The target is the ribosomal protein S18 acetylase RimI from Mesorhizobium.

Target sequence: MFVRTASERDLPEASRLIGESLHAAYDAIYGADMVDGIARALYSRAALKTAIGRPLSEFLVADDGVAIAGVAFAAAPDDNDRVVDVLGLYVLPALQGRGIGGMLLQELEESFFETERIRLEVDARNLRALGFLEGEGYERKGERREEVLQATLVTLDKSLV

Starting binder sequence: MSERERLDILEAAAEESLARIEALVSELERRSGSEEAARVRRKYEGFKLYVRLRFRQAYKYGP

Modelled complex:
Amino acid sequence: MFVRTASERDLPEASRLIGESLHAAYDAIYGADMVDGIARALYSRAALKTAIGRPLSEFLVADDGVAIAGVAFAAAPDDNDRVVDVLGLYVLPALQGRGIGGMLLQELEESFFETERIRLEVDARNLRALGFLEGEGYERKGERREEVLQATLVTLDKSLV
Amino acid sequence: MSERERLDILEAAAEESLARIEALVSELERRSGSEEAARVRRKYEGFKLYVRLRFRQAYKYGP
Repeated sequence: MFVRTASERDLPEASRLIGESLHAAYDAIYGADMVDGIARALYSRAALKTAIGRPLSEFLVADDGVAIAGVAFAAAPDDNDRVVDVLGLYVLPALQGRGIGGMLLQELEESFFETERIRLEVDARNLRALGFLEGEGYERKGERREEVLQATLVTLDKSLV
Repeated sequence: MSERERLDILEAAAEESLARIEALVSELERRSGSEEAARVRRKYEGFKLYVRLRFRQAYKYGP
């Protein structure tokens, strides 16, 4: 198992992996049709191709020598290049609990030399993700209401300096 | 025309289109209380989410 930069060839598999992981985590919270909407908006092959081409971004895959086991990607918002937002961190459901998420996140953190902070947003009801991020040294910094998702999103971040 | 102004125009057109689709789904629901009407409602809600998340991400991270 090793972490590497994604290429366009990886994107169909990455998109399927993310869809599977989202459905496993969020069907019970948002319903399957809403999860399909999220997956198509943010994690279709076309959306990932846009993401992989953004300046000040990184897109990584965990490669087991046969298939992709997980993905992680982050980008700086247009108005602040001292911060990056993690836009995806996903591991195949069957492979969760094996340290793959930590491996991906740690490599992602090391990919940004000039960045001062790395941030994520997670639905307050996703207790597993919140526990994982706190175990990786992230601290809860606030909450906001996301009207599109009808959700409370927790912001977590970590200093990279 | 700036990219922000272009996004504003496209978002307004998209929201108008969603409103037209909402009217059609509502009419279907009024005419039929069937499982098919409920299925159509759920798929429209997912599509509406898709459209709105695309614009949110474009505004924050670029098109």

Nothing here is measured experimentally: the structures and the effects on binding are all computational predictions.

The first candidate has leucine in place of the binder's Pro63, and the predicted effect is positive. Proline only grazes target Thr50, whereas leucine lies against Thr50, Ala51 and Arg54, so its longer nonpolar side chain probably anchors the binder's tail. Binder Arg54 also gains a hydrogen bond to the backbone of target Ala41, while binder Tyr61 loses its packing against target Arg54. This becomes the parent sequence.

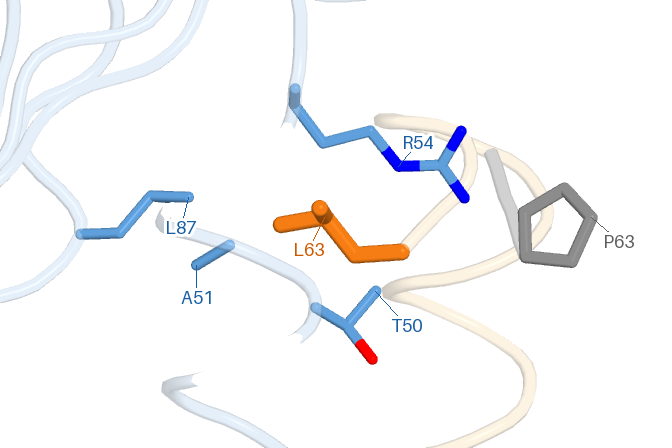
Leucine (new, orange) in place of Pro63 (old, gray), with target Thr50, Ala51 and Arg54 in blue. The close-ups each come from a single predicted structure, whose polar contacts are dashed; the text goes by what most predictions agree on, which may be fewer bonds.

With arginine in place of Gly46 and valine in place of Tyr61, both in the binder's second helix, predicted affinity decreases sharply. No reliable complex emerges. Gly46 sits near target Asp33, Met34 and Gly37, where arginine may not fit. Tyr61 rests against target Ala76, Pro77, Asp85 and Leu87 and hydrogen-bonds to Asp85; valine has neither its reach nor its hydroxyl. Either substitution could be responsible.

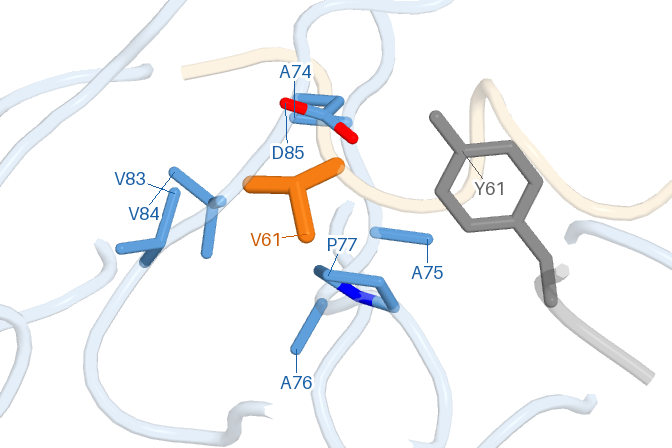
Valine in place of Tyr61, overlaid on the parent's pose near target Ala76, Pro77 and Asp85.

Arginine in place of Gln57 underperforms by a wide margin in silico. The glutamine leans on target Leu42. The substitution adds length and charge beside that nonpolar residue, but the candidate cannot be placed with confidence, so no contacts explain the loss.

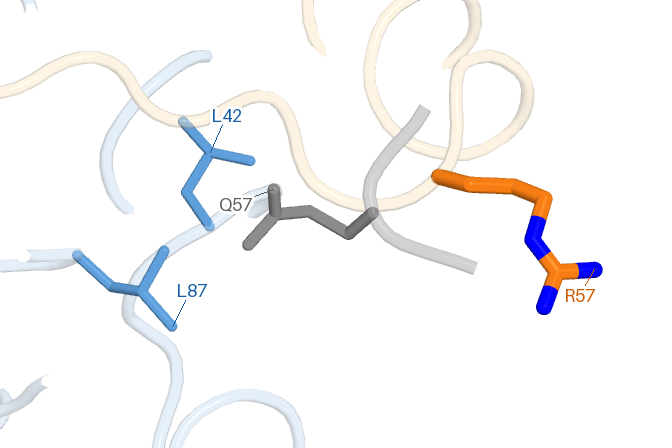
Arginine in place of Gln57, with target Leu42 and Leu87.

For lysine in place of Arg56 together with serine in place of Gly62, the predicted effect is strongly negative. Arg56 forms a salt bridge with target Glu146, though it also lies near the like-charged target Arg144. Gly62, in the tail, hydrogen-bonds through its backbone to target Arg54 and Asp78. Lysine keeps the charge, while serine may restrict a backbone shape that glycine allows. The binding mode becomes uncertain, and the cause is unresolved.

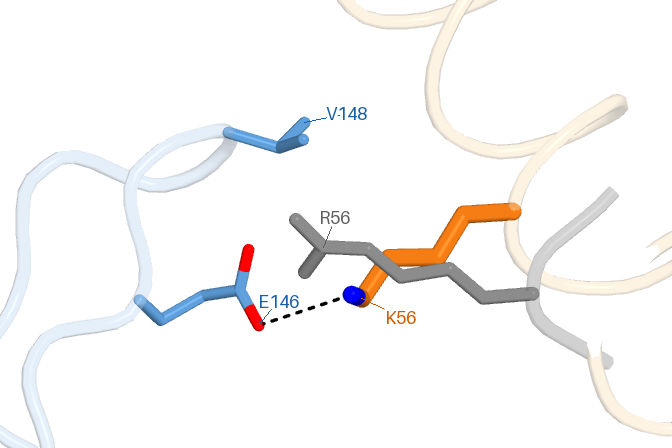
Lysine in place of Arg56, with target Glu146 and Val148.

Next come asparagine in place of Leu49 and leucine in place of Arg52. Predicted affinity decreases greatly, and no dependable pose is found. Leu49 occupies a hydrophobic patch of target Met34, Ile38, Val148 and Leu149, and Arg52 also touches Val148. A polar amide seems ill suited to that patch, although the loss of arginine may contribute.

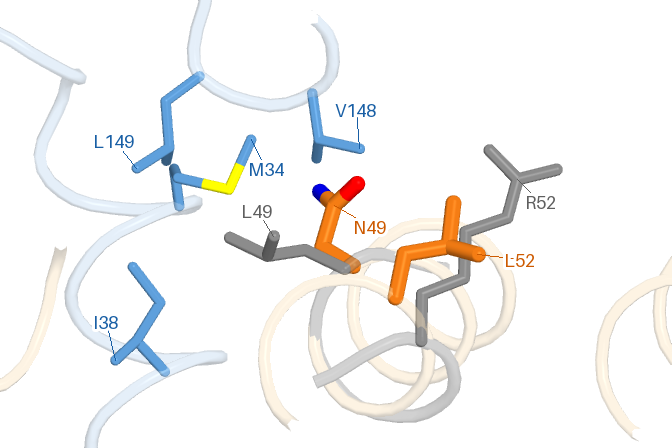
Asparagine in place of Leu49 and leucine in place of Arg52, with target Met34, Ile38, Val148 and Leu149.

A candidate with glutamate in place of Leu49 and tyrosine in place of Gly62 underperforms severely in silico. Its position on the target is unsettled. Glutamate would bring a charge into the hydrophobic patch, and tyrosine would add a large ring where the binder's backbone meets target Arg54 and Asp78. Both are plausible liabilities.

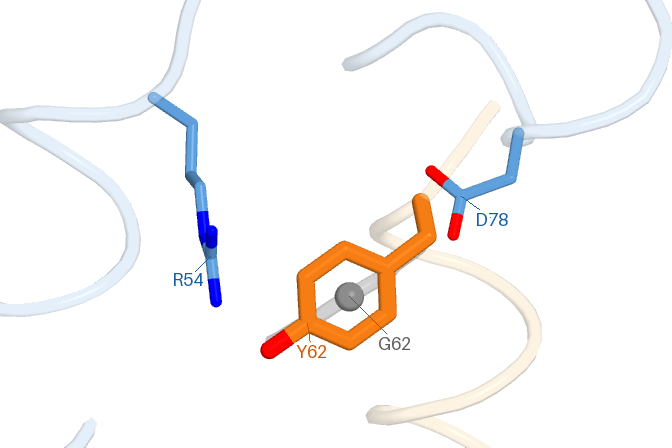
Tyrosine in place of Gly62, overlaid on the parent's pose beside target Arg54 and Asp78.

Asparagine in place of Gln57 has a large negative predicted effect. It keeps the amide but is one carbon shorter, so it may fall short of target Leu42. Without a trustworthy complex this is conjecture, and reach alone would not explain the earlier arginine result.

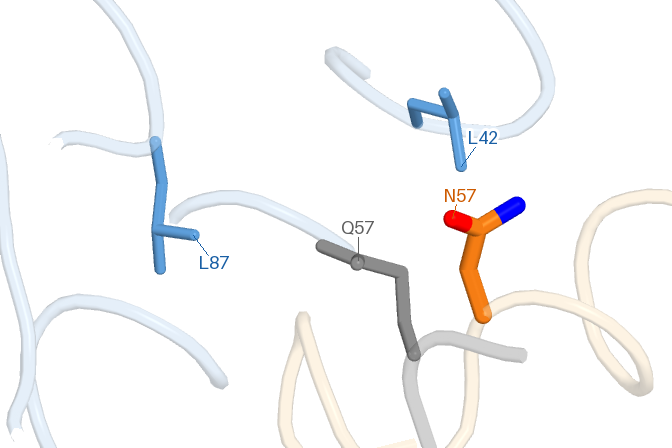
Asparagine in place of Gln57, with target Leu42 and Leu87.

With lysine in place of Arg42 and isoleucine in place of Lys60, predicted affinity decreases steeply. The model finds no convincing arrangement. Arg42 forms a salt bridge with target Asp33, which lysine could in principle keep. Lys60 touches target Pro77, shares a backbone hydrogen bond with Asp78 and pairs with Asp85, despite the nearby positive Arg119. Isoleucine cannot form that ion pair, making it the likelier, though unproven, cause.

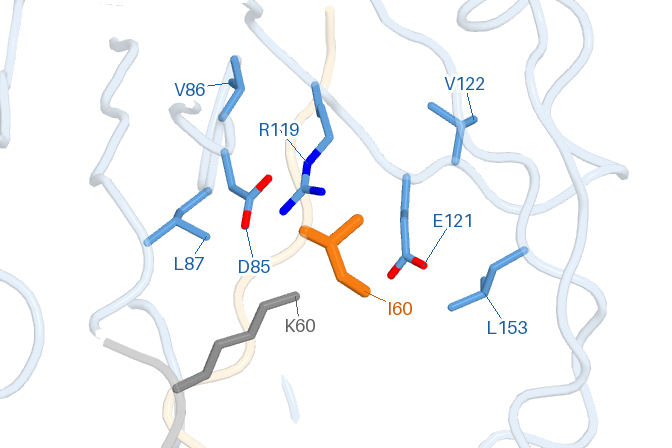
Isoleucine in place of Lys60, overlaid on the parent's pose near target Asp85, Leu87 and Arg119.

The pairing of asparagine in place of Gly46 and phenylalanine in place of Tyr61 underperforms markedly in silico. Phenylalanine keeps the ring but lacks the hydroxyl for bonding to target Asp85, while asparagine adds bulk close to the target helix around Gly37. The pose is unreliable, and since these positions again change together, their effects cannot be separated.

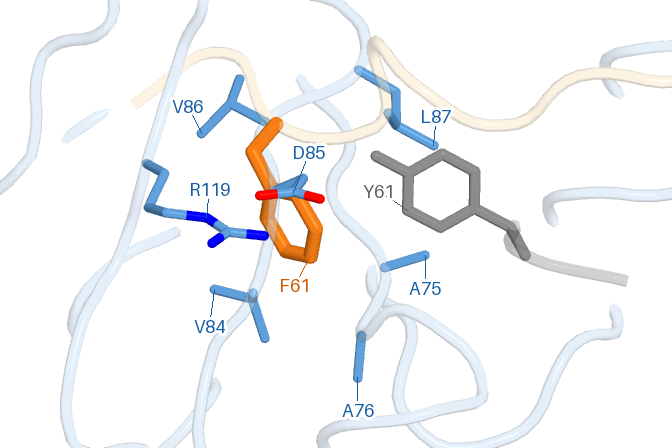
Phenylalanine in place of Tyr61, overlaid on the parent's pose near target Ala76, Asp85 and Leu87.

Phenylalanine in place of Leu49, with leucine in place of Lys60, gives a strongly negative predicted effect. No well-defined complex results. The ring is hydrophobic but may be too large for the space beside target Met34 and Ile38, and leucine gives up the charge that pairs with target Asp85.

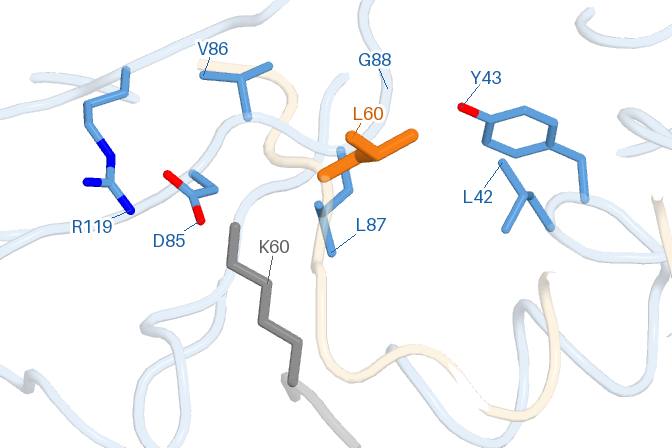
Leucine in place of Lys60, overlaid on the parent's pose near target Asp85, Leu87 and Arg119.

With valine in place of Leu49 and glutamine in place of Arg56, predicted affinity increases greatly. Valine keeps target Met34, Ile38 and Val148, gives up Leu149 and adds Gly37, suggesting that a compact nonpolar group fits well against this helix. Glutamine trades the salt bridge to target Glu146 for a hydrogen bond and removes the positive charge near Arg144, which lysine would have kept. Either may account for the gain, and both enter the parent sequence.

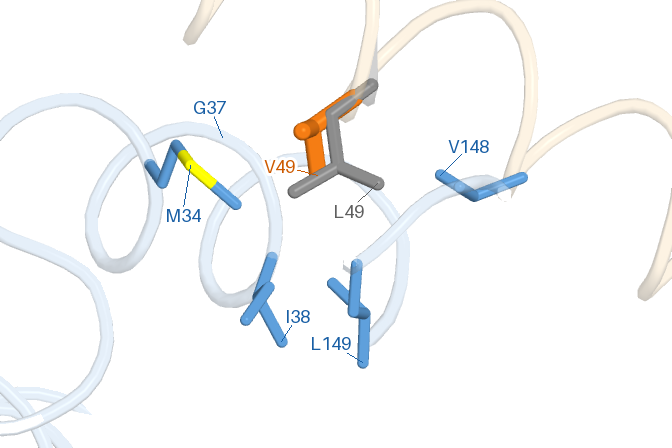
Valine in place of Leu49, with target Met34, Gly37, Ile38, Val148 and Leu149.

Aspartate in place of Val49 and isoleucine in place of Leu63 yield a candidate that underperforms heavily in silico. It has no credible placement. Aspartate would put a charge into the hydrophobic patch, as glutamate would have. Isoleucine branches nearer the backbone than leucine and may also sit differently against target Thr50 and Arg54.

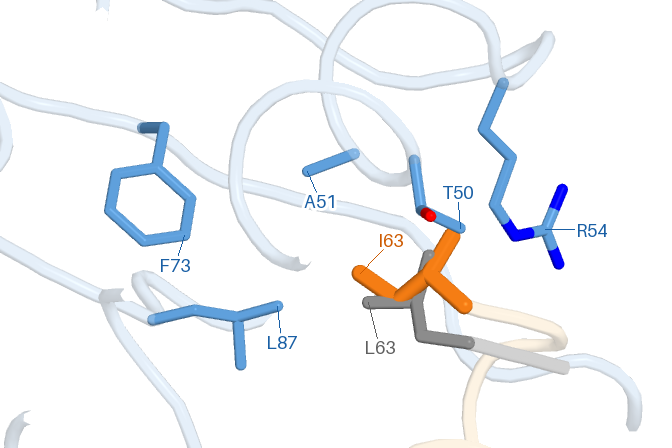
Isoleucine in place of Leu63, with target Thr50, Ala51 and Arg54.

For aspartate in place of Leu53, the predicted effect is strongly negative. Leucine nestles among target Ile38, Ala41, Leu42 and Val148, and the complex becomes uncertain without it. Burying a carboxylate among nonpolar groups is costly, which probably explains the result.

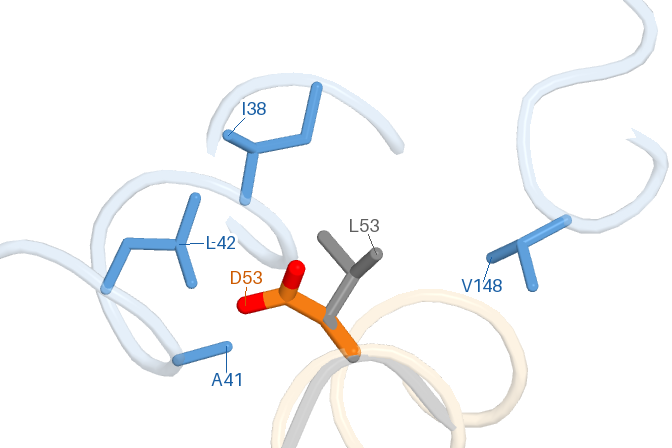
Aspartate in place of Leu53, overlaid on the parent's pose among target Ile38, Ala41, Leu42 and Val148.

Predicted affinity decreases sharply with histidine in place of Lys60. Histidine merely brushes target Asp78, losing the backbone bond there, the Pro77 contact and the Asp85 salt bridge. Binder Arg54 and Tyr61 also lose hydrogen bonds and Leu63 leaves target Thr50, though Tyr61 regains packing against target Arg54. This lone substitution suggests that a long, positive side chain holds the region in place, consistent with the isoleucine and leucine results.

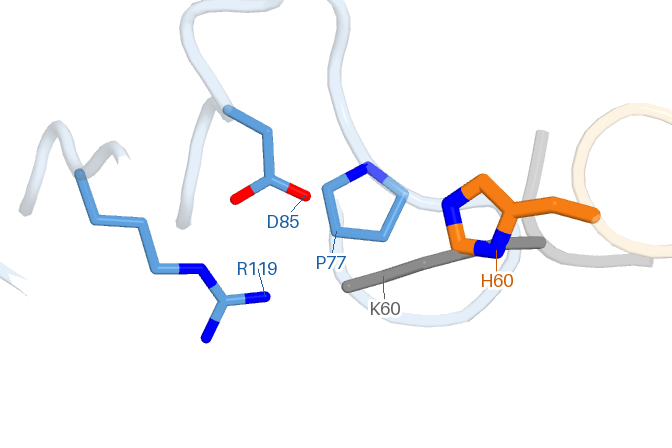
Histidine in place of Lys60, with target Pro77, Asp85 and Arg119.

Tyrosine in place of Lys43, combined with lysine in place of Gly62, underperforms substantially in silico. Tyrosine loses the salt bridge to target Asp33 and only skims Asp33 and Arg40. The new lysine touches target Pro55 and Asp78 and adds a backbone bond to target Arg54. However, binder Tyr61 trades its own backbone bond to that arginine for packing, and Leu63 loses contact with it. The added contacts apparently do not repay these losses.

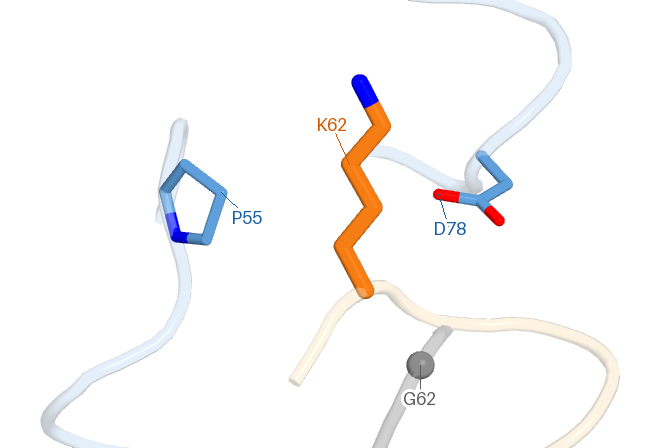
Lysine in place of Gly62, with target Pro55 and Asp78.

With lysine in place of Glu45 and isoleucine in place of Leu53, the predicted effect is strongly negative. Position 45 has no lasting contact with the target in either form. Isoleucine keeps target Ile38, Ala41 and Leu42 but misses Val148, and binder Gln56 loses its bond to target Glu146. Leucine's shape may matter, although an indirect effect of the charge reversal cannot be excluded.

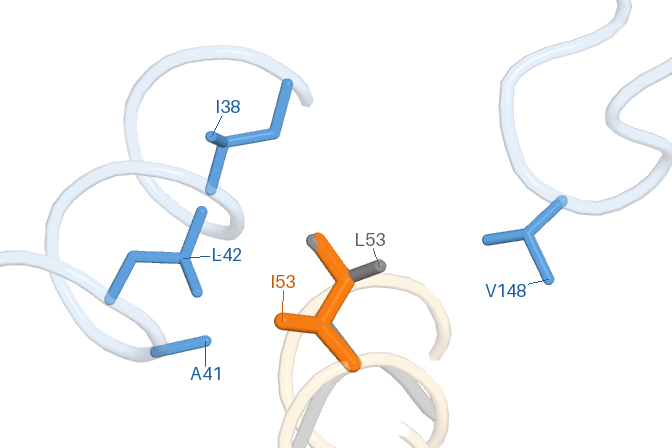
Isoleucine in place of Leu53, with target Ile38, Ala41, Leu42 and Val148.

A candidate with arginine in place of Gln57 and lysine in place of Tyr59 outperforms the parent sequence in silico. Arginine keeps target Leu42 and extends to Leu87, while position 59 still only grazes target Asp78. Binder Tyr61 adds target Ala75, and Leu53 loses target Ala41. The broader packing may help, but arginine alone fared poorly in an earlier parent, so any benefit could depend on Lys59, Val49 or Gln56. Both substitutions are carried forward.

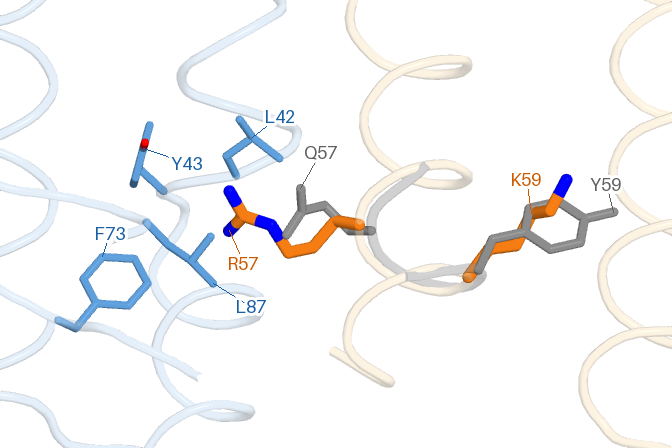
Arginine in place of Gln57 and lysine in place of Tyr59, with target Leu42 and Leu87.

With tyrosine in place of Arg57 and arginine in place of Tyr61, predicted affinity decreases greatly. Tyr57 keeps target Leu42 but loses Leu87. Arg61 abandons target Ala75, Ala76, Pro77, Asp85 and Leu87 and lies against the like-charged target Arg54. Binder Lys60 loses its links to Pro77, Asp78 and Asp85, while Leu53 regains target Ala41. Removing the ring at position 61 probably loosens this end of the interface, though that substitution is not tested alone.

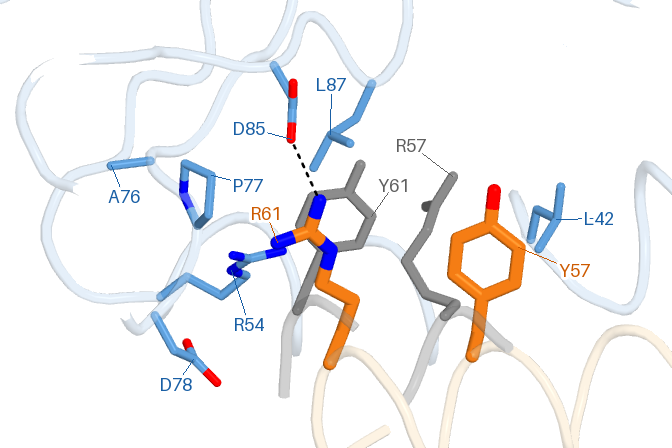
Tyrosine in place of Arg57 and arginine in place of Tyr61, with target Leu42, Arg54, Pro77, Asp85 and Leu87.

The best design overall carries Val49, Gln56, Arg57, Lys59 and Leu63. It far outperforms the starting binder in silico, and its interface is modelled with confidence.

Final binder sequence: MSERERLDILEAAAEESLARIEALVSELERRSGSEEAARVRRKYEGFKVYVRLRFQRAKKYGL

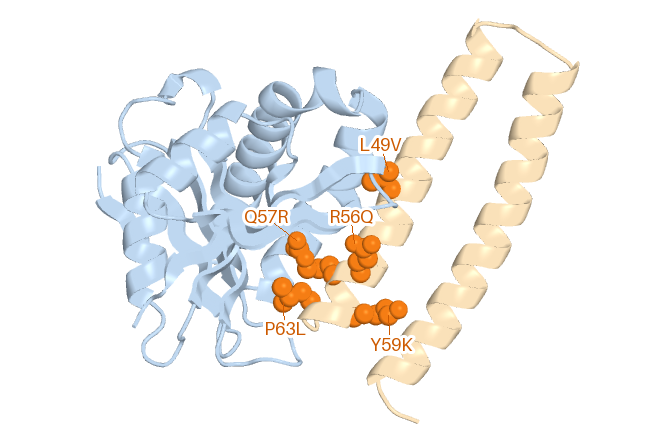
The final complex, with the target pale blue, the binder pale orange and the side chains that differ from the start as orange spheres.

The predictions favor a binder whose second helix presents a compact nonpolar residue at 49 and leucine at 53 to the patch around target Ile38 and Val148, with Tyr50 against target Gly37, Arg40 and Ala41. Positive residues at 42 and 43 meet target Asp33, and a neutral hydrogen-bonding residue at 56 suits target Glu146 near Arg144. Arginine at 57 spans target Leu42 and Leu87, but is favored only in the final sequence context. Lys60 and Tyr61 supply a salt bridge, a hydrogen bond and ring packing around target Asp85, and Leu63 anchors the tail at target Thr50 and Arg54.

The predictions most clearly disfavor a negative charge at 53 and replacement of Lys60. On the weaker evidence of paired substitutions, they also disfavor polar, charged or aromatic residues at 49, the loss of Lys43 or Tyr61, and side chains in place of Gly46 or Gly62.